# Designing a minibinder for a bacterial alpha-D-phosphohexomutase domain protein

The target is a bacterial alpha-D-phosphohexomutase alpha/beta/alpha domain-containing protein.

Target sequence: MNYLEKYHFWLENEYFDEKAKAELCALTGNEEEIKDRFYKNLQFGTGGLRGKIGMGTNRMNIYTVSRATQGLADYLIEKAREQQDSQQYLNRGVVIAYDCRHKSREFAETTALVLNANNIKASFF

Starting binder: MSEEEMKEAVEDYKEIIKEAAKRARENEDEEDFGNQILMLLIFLLEMRFGDSPNFEKIVDEFEEVYEEEMKKN

Predicted starting complex, target first:
């Protein structure tokens, strides 16, 4: 899918919530911003080490965080199969460094929910 | 939170990053996985340590671990 097809997919699919759709709808007519948000997936080393917050495949949001977290979960499940006790490995978990004062609490919660849904412990400190 | 606890989390994350880079090096179809894992792990630390004077150094270390593993053959 090209970047316009991805933009319209996010606008039209019921998977994306009303907040996401409102933000993307506000971009109408701003083709350069729409392209920047959707021409690629968020990647290390291009556009900075830390992604910009916002809606789109090339942004940090609950959808891209969820996708990345599922990838981590799949990896940890594969590694667990190499262990003598797979569930003990997954129960060691992933440490989430979270400060309750941080504005991105939603992303930490999303990460924990995705890991827990895959039977992987998420620990905050 | 102690400095020791942060250091342990950073080392755990480096191990995950190294393996993700290895997969990306061995199979181009895994490059999105490697990039996404690196971005996620940096983000998870930034939520608590983004204001730390050492955070940018940690980000540089993660990048170095990833790039060094990508160069192996």
């Amino acid at each position: 899918m090209n970047y316009l097809e991805k933009y319209h997919f996010w606008l039209e699919n019921e998977y994306f919530d009303e907040k996401a759709k409102a933000e993307l709808c506000a971009l109408t007519g701003n083709e350069e911003e729409i392209k920047d948000r959707f021409y690629k997936n968020l990647q290390f080393g291009t556009g900075g080490l830390r992604g910009k917050i916002g809606m789109g495949t090339n942004r940090m949001n609950i959808y891209t965080v969820s996708r990345a977290t599922q990838g981590l979960a799949d990896y940890l499940i594969e590694k667990a199969r190499e262990q003598q006790d797979s569930q003990q490995y997954l129960n060691r978990g992933v440490v989430i460094a979270y400060d309750c004062r941080h504005k991105s609490r939603e992303f930490a919660e999303t990460t924990a929910l995705v890991l827990n849904a895959n039977n992987i412990k998420a620990s905050f400190f | 939170m102690s400095e020791e606890e942060m250091k342990e989390a950073v080392e755990d994350y480096k191990e995950i990053i190294k393996e993700a880079a290895k997969r990306a090096r061995e199979n181009e179809d895994e490059e999105d996985f490697g990039n996404q894992i690196l971005m996620l792990l940096i983000f998870l630390l930034e939520m608590r340590f983004g204001d730390s004077p050492n955070f940018e150094k940690i980000v540089d270390e993660f990048e170095e671990v990833y790039e060094e593993e990508m160069k192996k053959n």

Every structure and binding effect here is computed rather than measured.

## 1. What does Q to Y at position 36 do?

The substitution is predicted to be harmful. Q36, on the binder's second helix, rests against target A68. A rigid aromatic ring may fit poorly there, but the model cannot place this variant reliably.

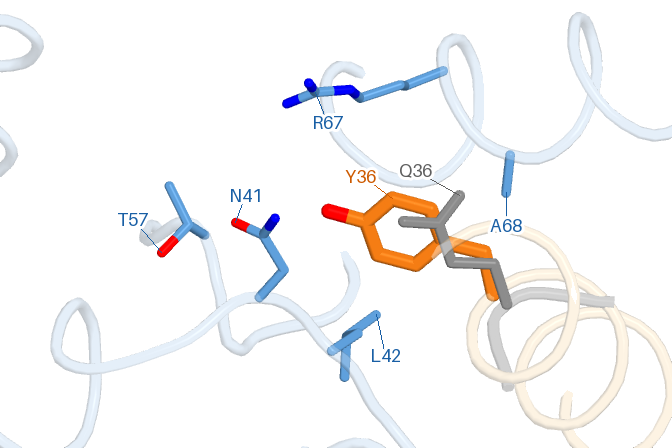
Q to Y at position 36 near target R67 and A68, with the old side chain gray, the new one orange and target residues blue. These views use one predicted model apiece and draw its polar contacts as dashes; the text follows the consensus of the predictions, so the two can differ.

## 2. What about L to I at position 44 with E to F at position 46?

This pair underperforms in silico, with no dependable docked structure. In the baseline's second helix, L44 touches target T111 and E46 forms a salt bridge with target R50. Phenylalanine cannot keep that bridge, though isoleucine's different branching could also matter.

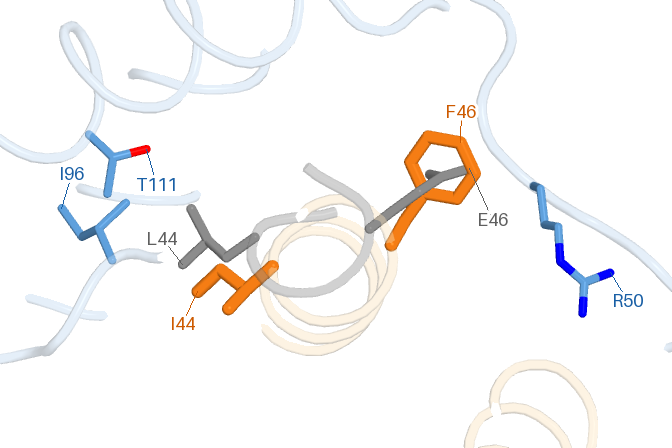
The substitutions at 44 and 46, with target R50, I96 and T111.

## 3. How do E to Q at position 46 and Y to K at position 66 fare?

By the model, the variant is less likely to bind, and its placement is uncertain. Glutamine lacks the charge that pairs with target R50. Binder Y66 has no persistent target contact, but replacing it might disturb the third helix.

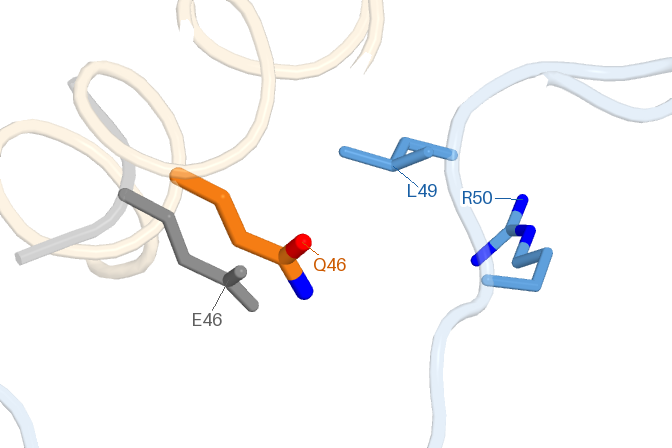
E to Q at position 46, with target L49 and R50.

## 4. What follows from I to A at position 16 and E to D at position 46?

Together they are predicted to be harmful, again leaving the binding geometry unresolved. I16, on the first helix, lies against target L72 and Y75, and alanine removes most of that hydrophobic bulk. Aspartate keeps the charge but has less reach toward target R50. Either could be responsible.

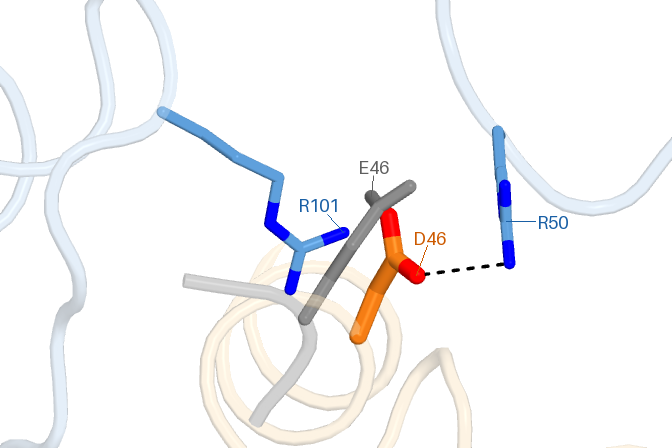
E to D at position 46, with target R50 and R101.

## 5. What happens with Y to Q at position 13 and I to S at position 37?

The variant underperforms in silico, so the starting design remains the baseline. Binder Y13 hydrogen-bonds to the backbone of target V95, and binder I37 meets target L72. Smaller, more polar replacements may cover these surfaces poorly, although there is no trustworthy complex to inspect.

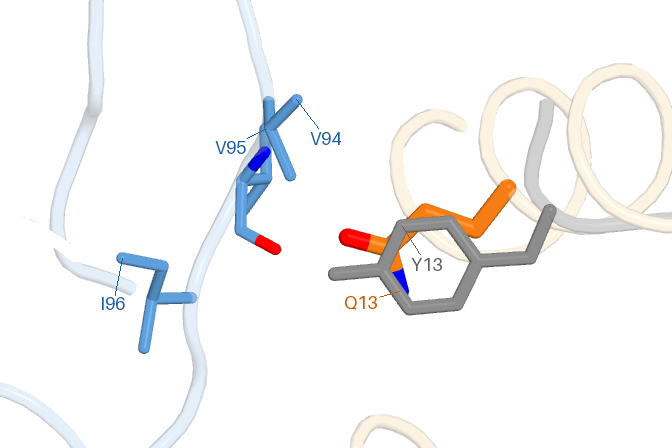
Y to Q at position 13, with target V94, V95 and I96.

## 6. What comes of F to L at position 33 and M to V at position 47?

The pair is predicted to be helpful and becomes the baseline. On the second helix, F33 touches target G71 and Y75, while L33 keeps only G71. V47 meets target H102 instead of methionine's partners, S104 and A108. Binder D32 also gains a hydrogen bond to target N41, while some contacts elsewhere disappear. Smaller side chains may let the helix settle differently, but neither can be credited alone.

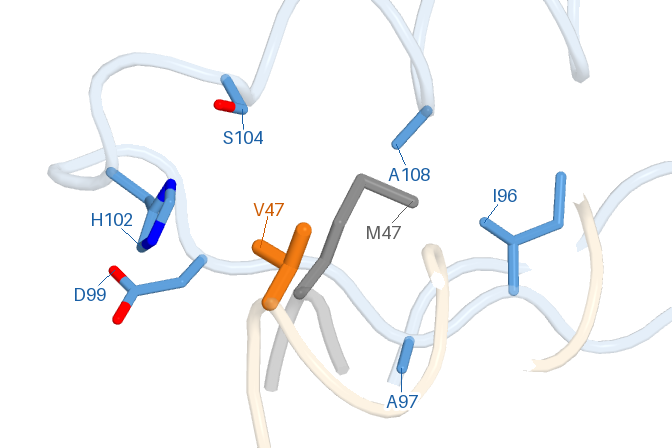
M to V at position 47, with target H102, S104 and A108.

## 7. How does D to W at position 12 play out?

It is predicted to be harmless but no real gain, and is not kept. D12, on the first helix, only grazes target R92. Tryptophan reaches target L76, Y89 and R92 and hydrogen-bonds to the G93 backbone. However, binder D32 loses its salt bridge to target R67, which may offset the added packing.

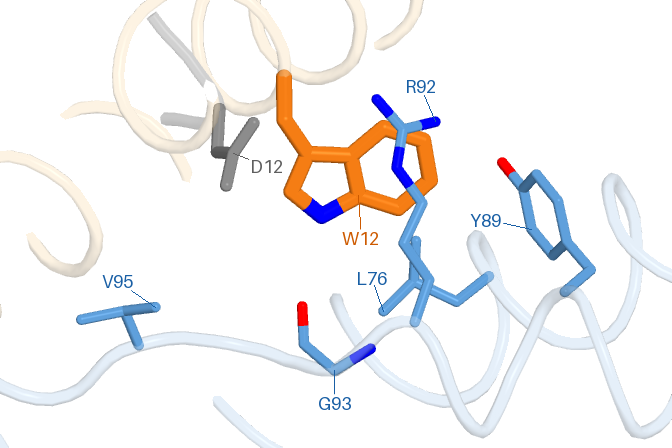
D to W at position 12, with target L76, Y89, R92 and G93.

## 8. What about Q to H at position 36 with L to M at position 45?

This variant is less likely to bind, by the model. Binder Q36 hydrogen-bonds to target R67 in this baseline. Histidine touches R67 but bonds to the target's L42 backbone instead. Either residue at binder position 45 only skims target A97. The exchanged hydrogen bond is a possible cause, though not an isolated one.

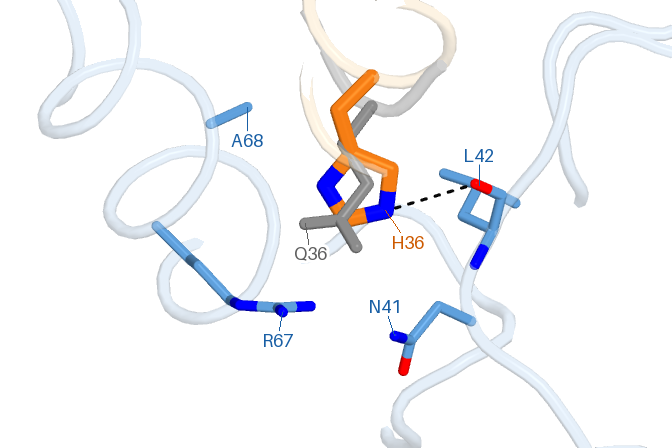
Q to H at position 36, with target L42, R67 and A68.

## 9. What does E to D at position 19 do?

It underperforms in silico. E19, on the first helix, just brushes target Y75, whereas D19 forms a salt bridge with target K79. That looks favorable, so the contacts do not explain the result.

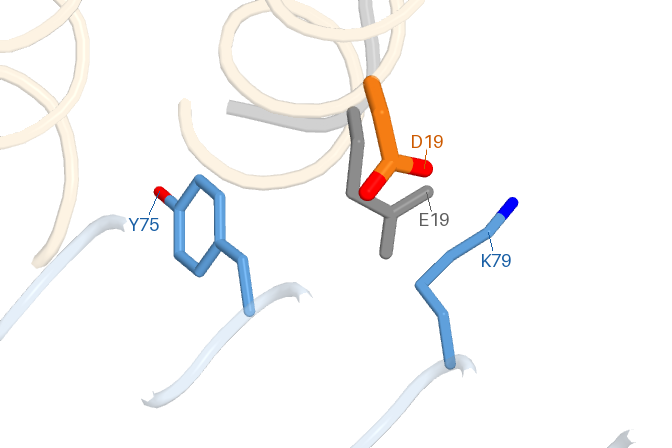
E to D at position 19, with target Y75 and K79.

## 10. How do A to G at position 20 and Q to R at position 36 fare?

The model makes this variant far less likely to bind. Glycine loses alanine's contact with target Y75 and may loosen the first helix. Arginine replaces the hydrogen bond to target R67 with a positive charge beside that positive residue. Binder I16 also loses target L72, and binder D32 loses target N41.

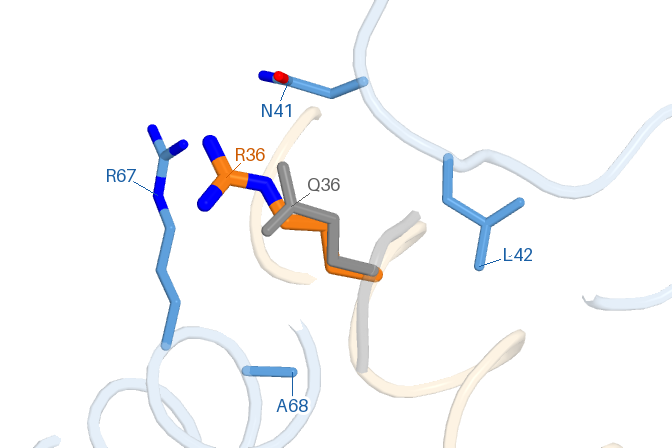
Q to R at position 36, with target N41, L42 and R67.

## 11. What happens with E to D at position 19 and A to I at position 20?

This combination outperforms in silico, and both substitutions enter the baseline. Binder D19 pairs with target K79 and also hydrogen-bonds to target Y75, which E19 scarcely reaches. I20 gives up alanine's Y75 contact and finds no lasting replacement. Since D19 alone underperforms, isoleucine seems to help indirectly, perhaps by shifting how the first helix sits.

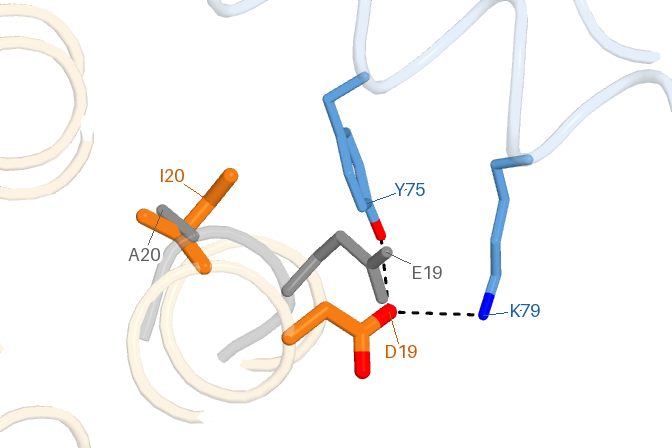
The substitutions at 19 and 20, with target Y75 and K79.

## 12. What does D to W at position 12 do on this baseline?

It is predicted to be very helpful and is carried forward. D12 has no regular target partner here. W12 hydrogen-bonds to target Y89 and spreads across R92, G93 and V94, while binder I16 gains target L76. The same substitution makes little difference in variant 7, so D19 and I20 may position the helix to make better use of the large ring.

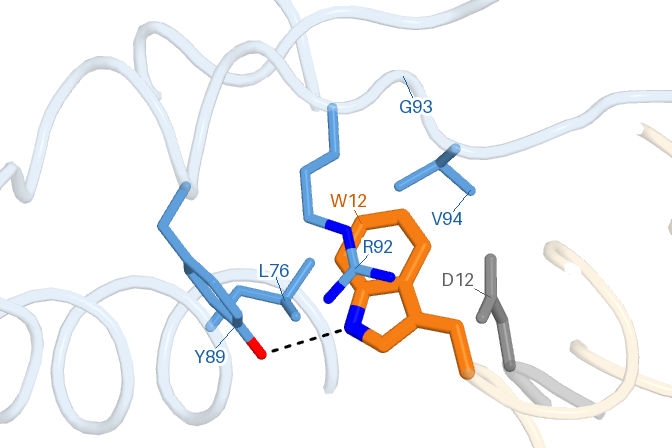
D to W at position 12, with target Y89, R92, G93 and V94.

## 13. What comes of Q to E at position 36 and M to V at position 39?

The pair is predicted to be harmless, without improving on the baseline. Binder Q36 hydrogen-bonds to target R67 and the L42 backbone. E36 instead forms a salt bridge with R67 and a hydrogen bond with target N41, but binder D32 loses those same interactions, suggesting a simple trade. V39 retains methionine's contacts with target L42, Q43 and F44.

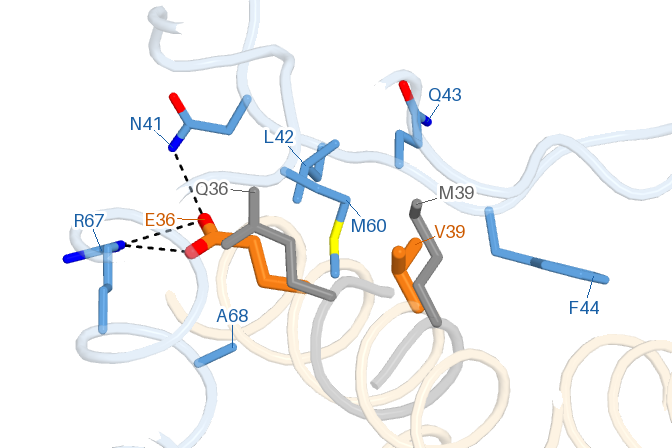
The substitutions at 36 and 39, with target N41, L42, Q43, F44 and R67.

## 14. Does E to K at position 67 matter?

By the model, binding is about equally likely, and the baseline stands. On the binder's third helix, lysine leans on target F44, which glutamate hardly meets. This spot seems indifferent to the charge reversal.

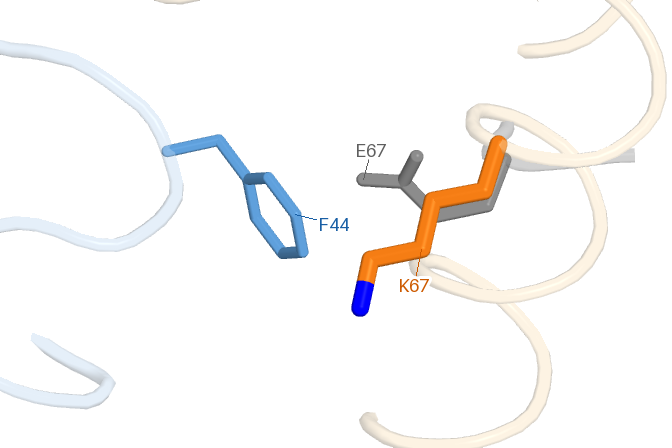
E to K at position 67, with target F44.

## 15. What about I to T at position 16 with Q to R at position 36?

The variant underperforms badly in silico. Small, polar T16 keeps target Y75 but loses L72 and L76. R36 gives up glutamine's hydrogen bonds and again sits beside the like charge of target R67. Binder W12 also loses target Y89 and R92. Repulsion fits both arginine variants, though each carries another plausibly damaging substitution.

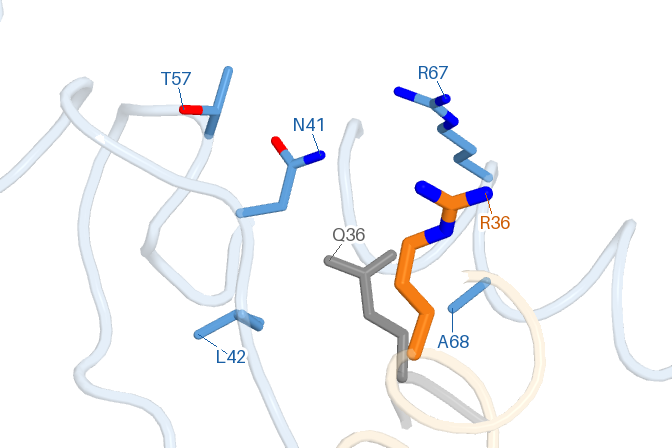
Q to R at position 36, with target N41, L42 and R67.

## 16. How does V to T at position 47 play out?

The predicted effect is neutral, and valine stays. Binder V47 nestles against target Y98, D99 and H102. Similarly shaped threonine keeps only Y98 but hydrogen-bonds to the target's A97 backbone, which may compensate.

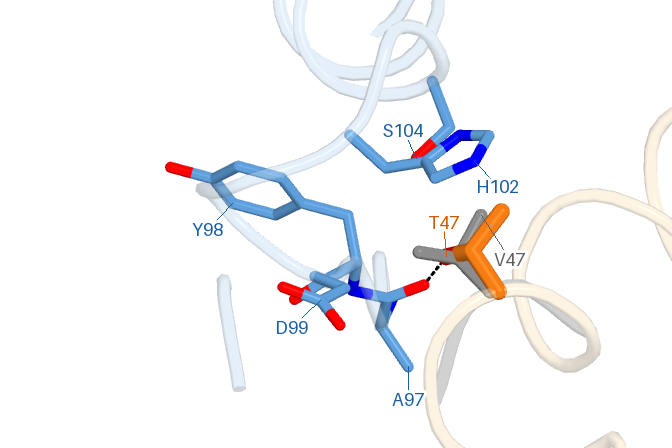
V to T at position 47, with target A97, Y98, D99 and H102.

## 17. What does F to Y at position 49 do?

It is predicted to be harmless, but brings no gain and is dropped. F49, on the second helix, touches target A97, while tyrosine makes no consistent target contact. That contact appears to contribute little.

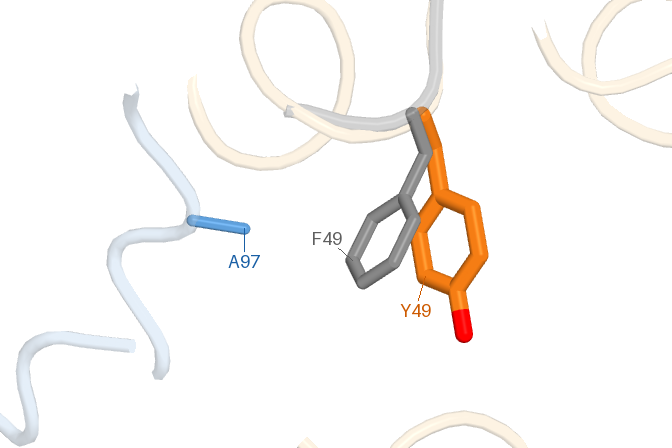
F to Y at position 49, with target A97.

## What this target wants

Variant 12 is the best design overall. It far outperforms the start in silico, with a confidently modelled interface, and carries the new residues W12, D19, I20, L33 and V47.

Final binder: MSEEEMKEAVEWYKEIIKDIAKRARENEDEEDLGNQILMLLIFLLEVRFGDSPNFEKIVDEFEEVYEEEMKKN

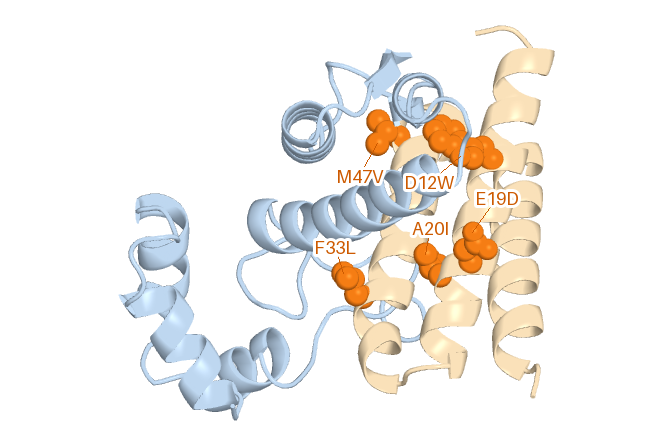
The final complex, with the target pale blue, the binder pale orange and side chains that differ from the start as orange spheres.

On the first helix, the predictions favor tryptophan at 12 against target Y89 and R92 to V94, provided D19 and I20 accompany it. Y13 bonds to the target's V95 backbone, and I16 covers target L72, Y75 and L76. Binder D19 and R23 complement target K79 and E78.

On the second helix, they favor a hydrophobic face, with I37 and L40 against target L72, F43 against F107, and L44 against I96 and T111. The smaller L33 and V47 are favored as a pair, and threonine is tolerated at 47. Near target R67, the model prefers a polar or acidic partner, supplied by binder D32 with Q36, or by E36.

The predictions argue against tyrosine at 36 and against D19 without I20. They also caution against arginine or histidine at 36, shrinking I16 and replacing E46, although those substitutions are only tested alongside others.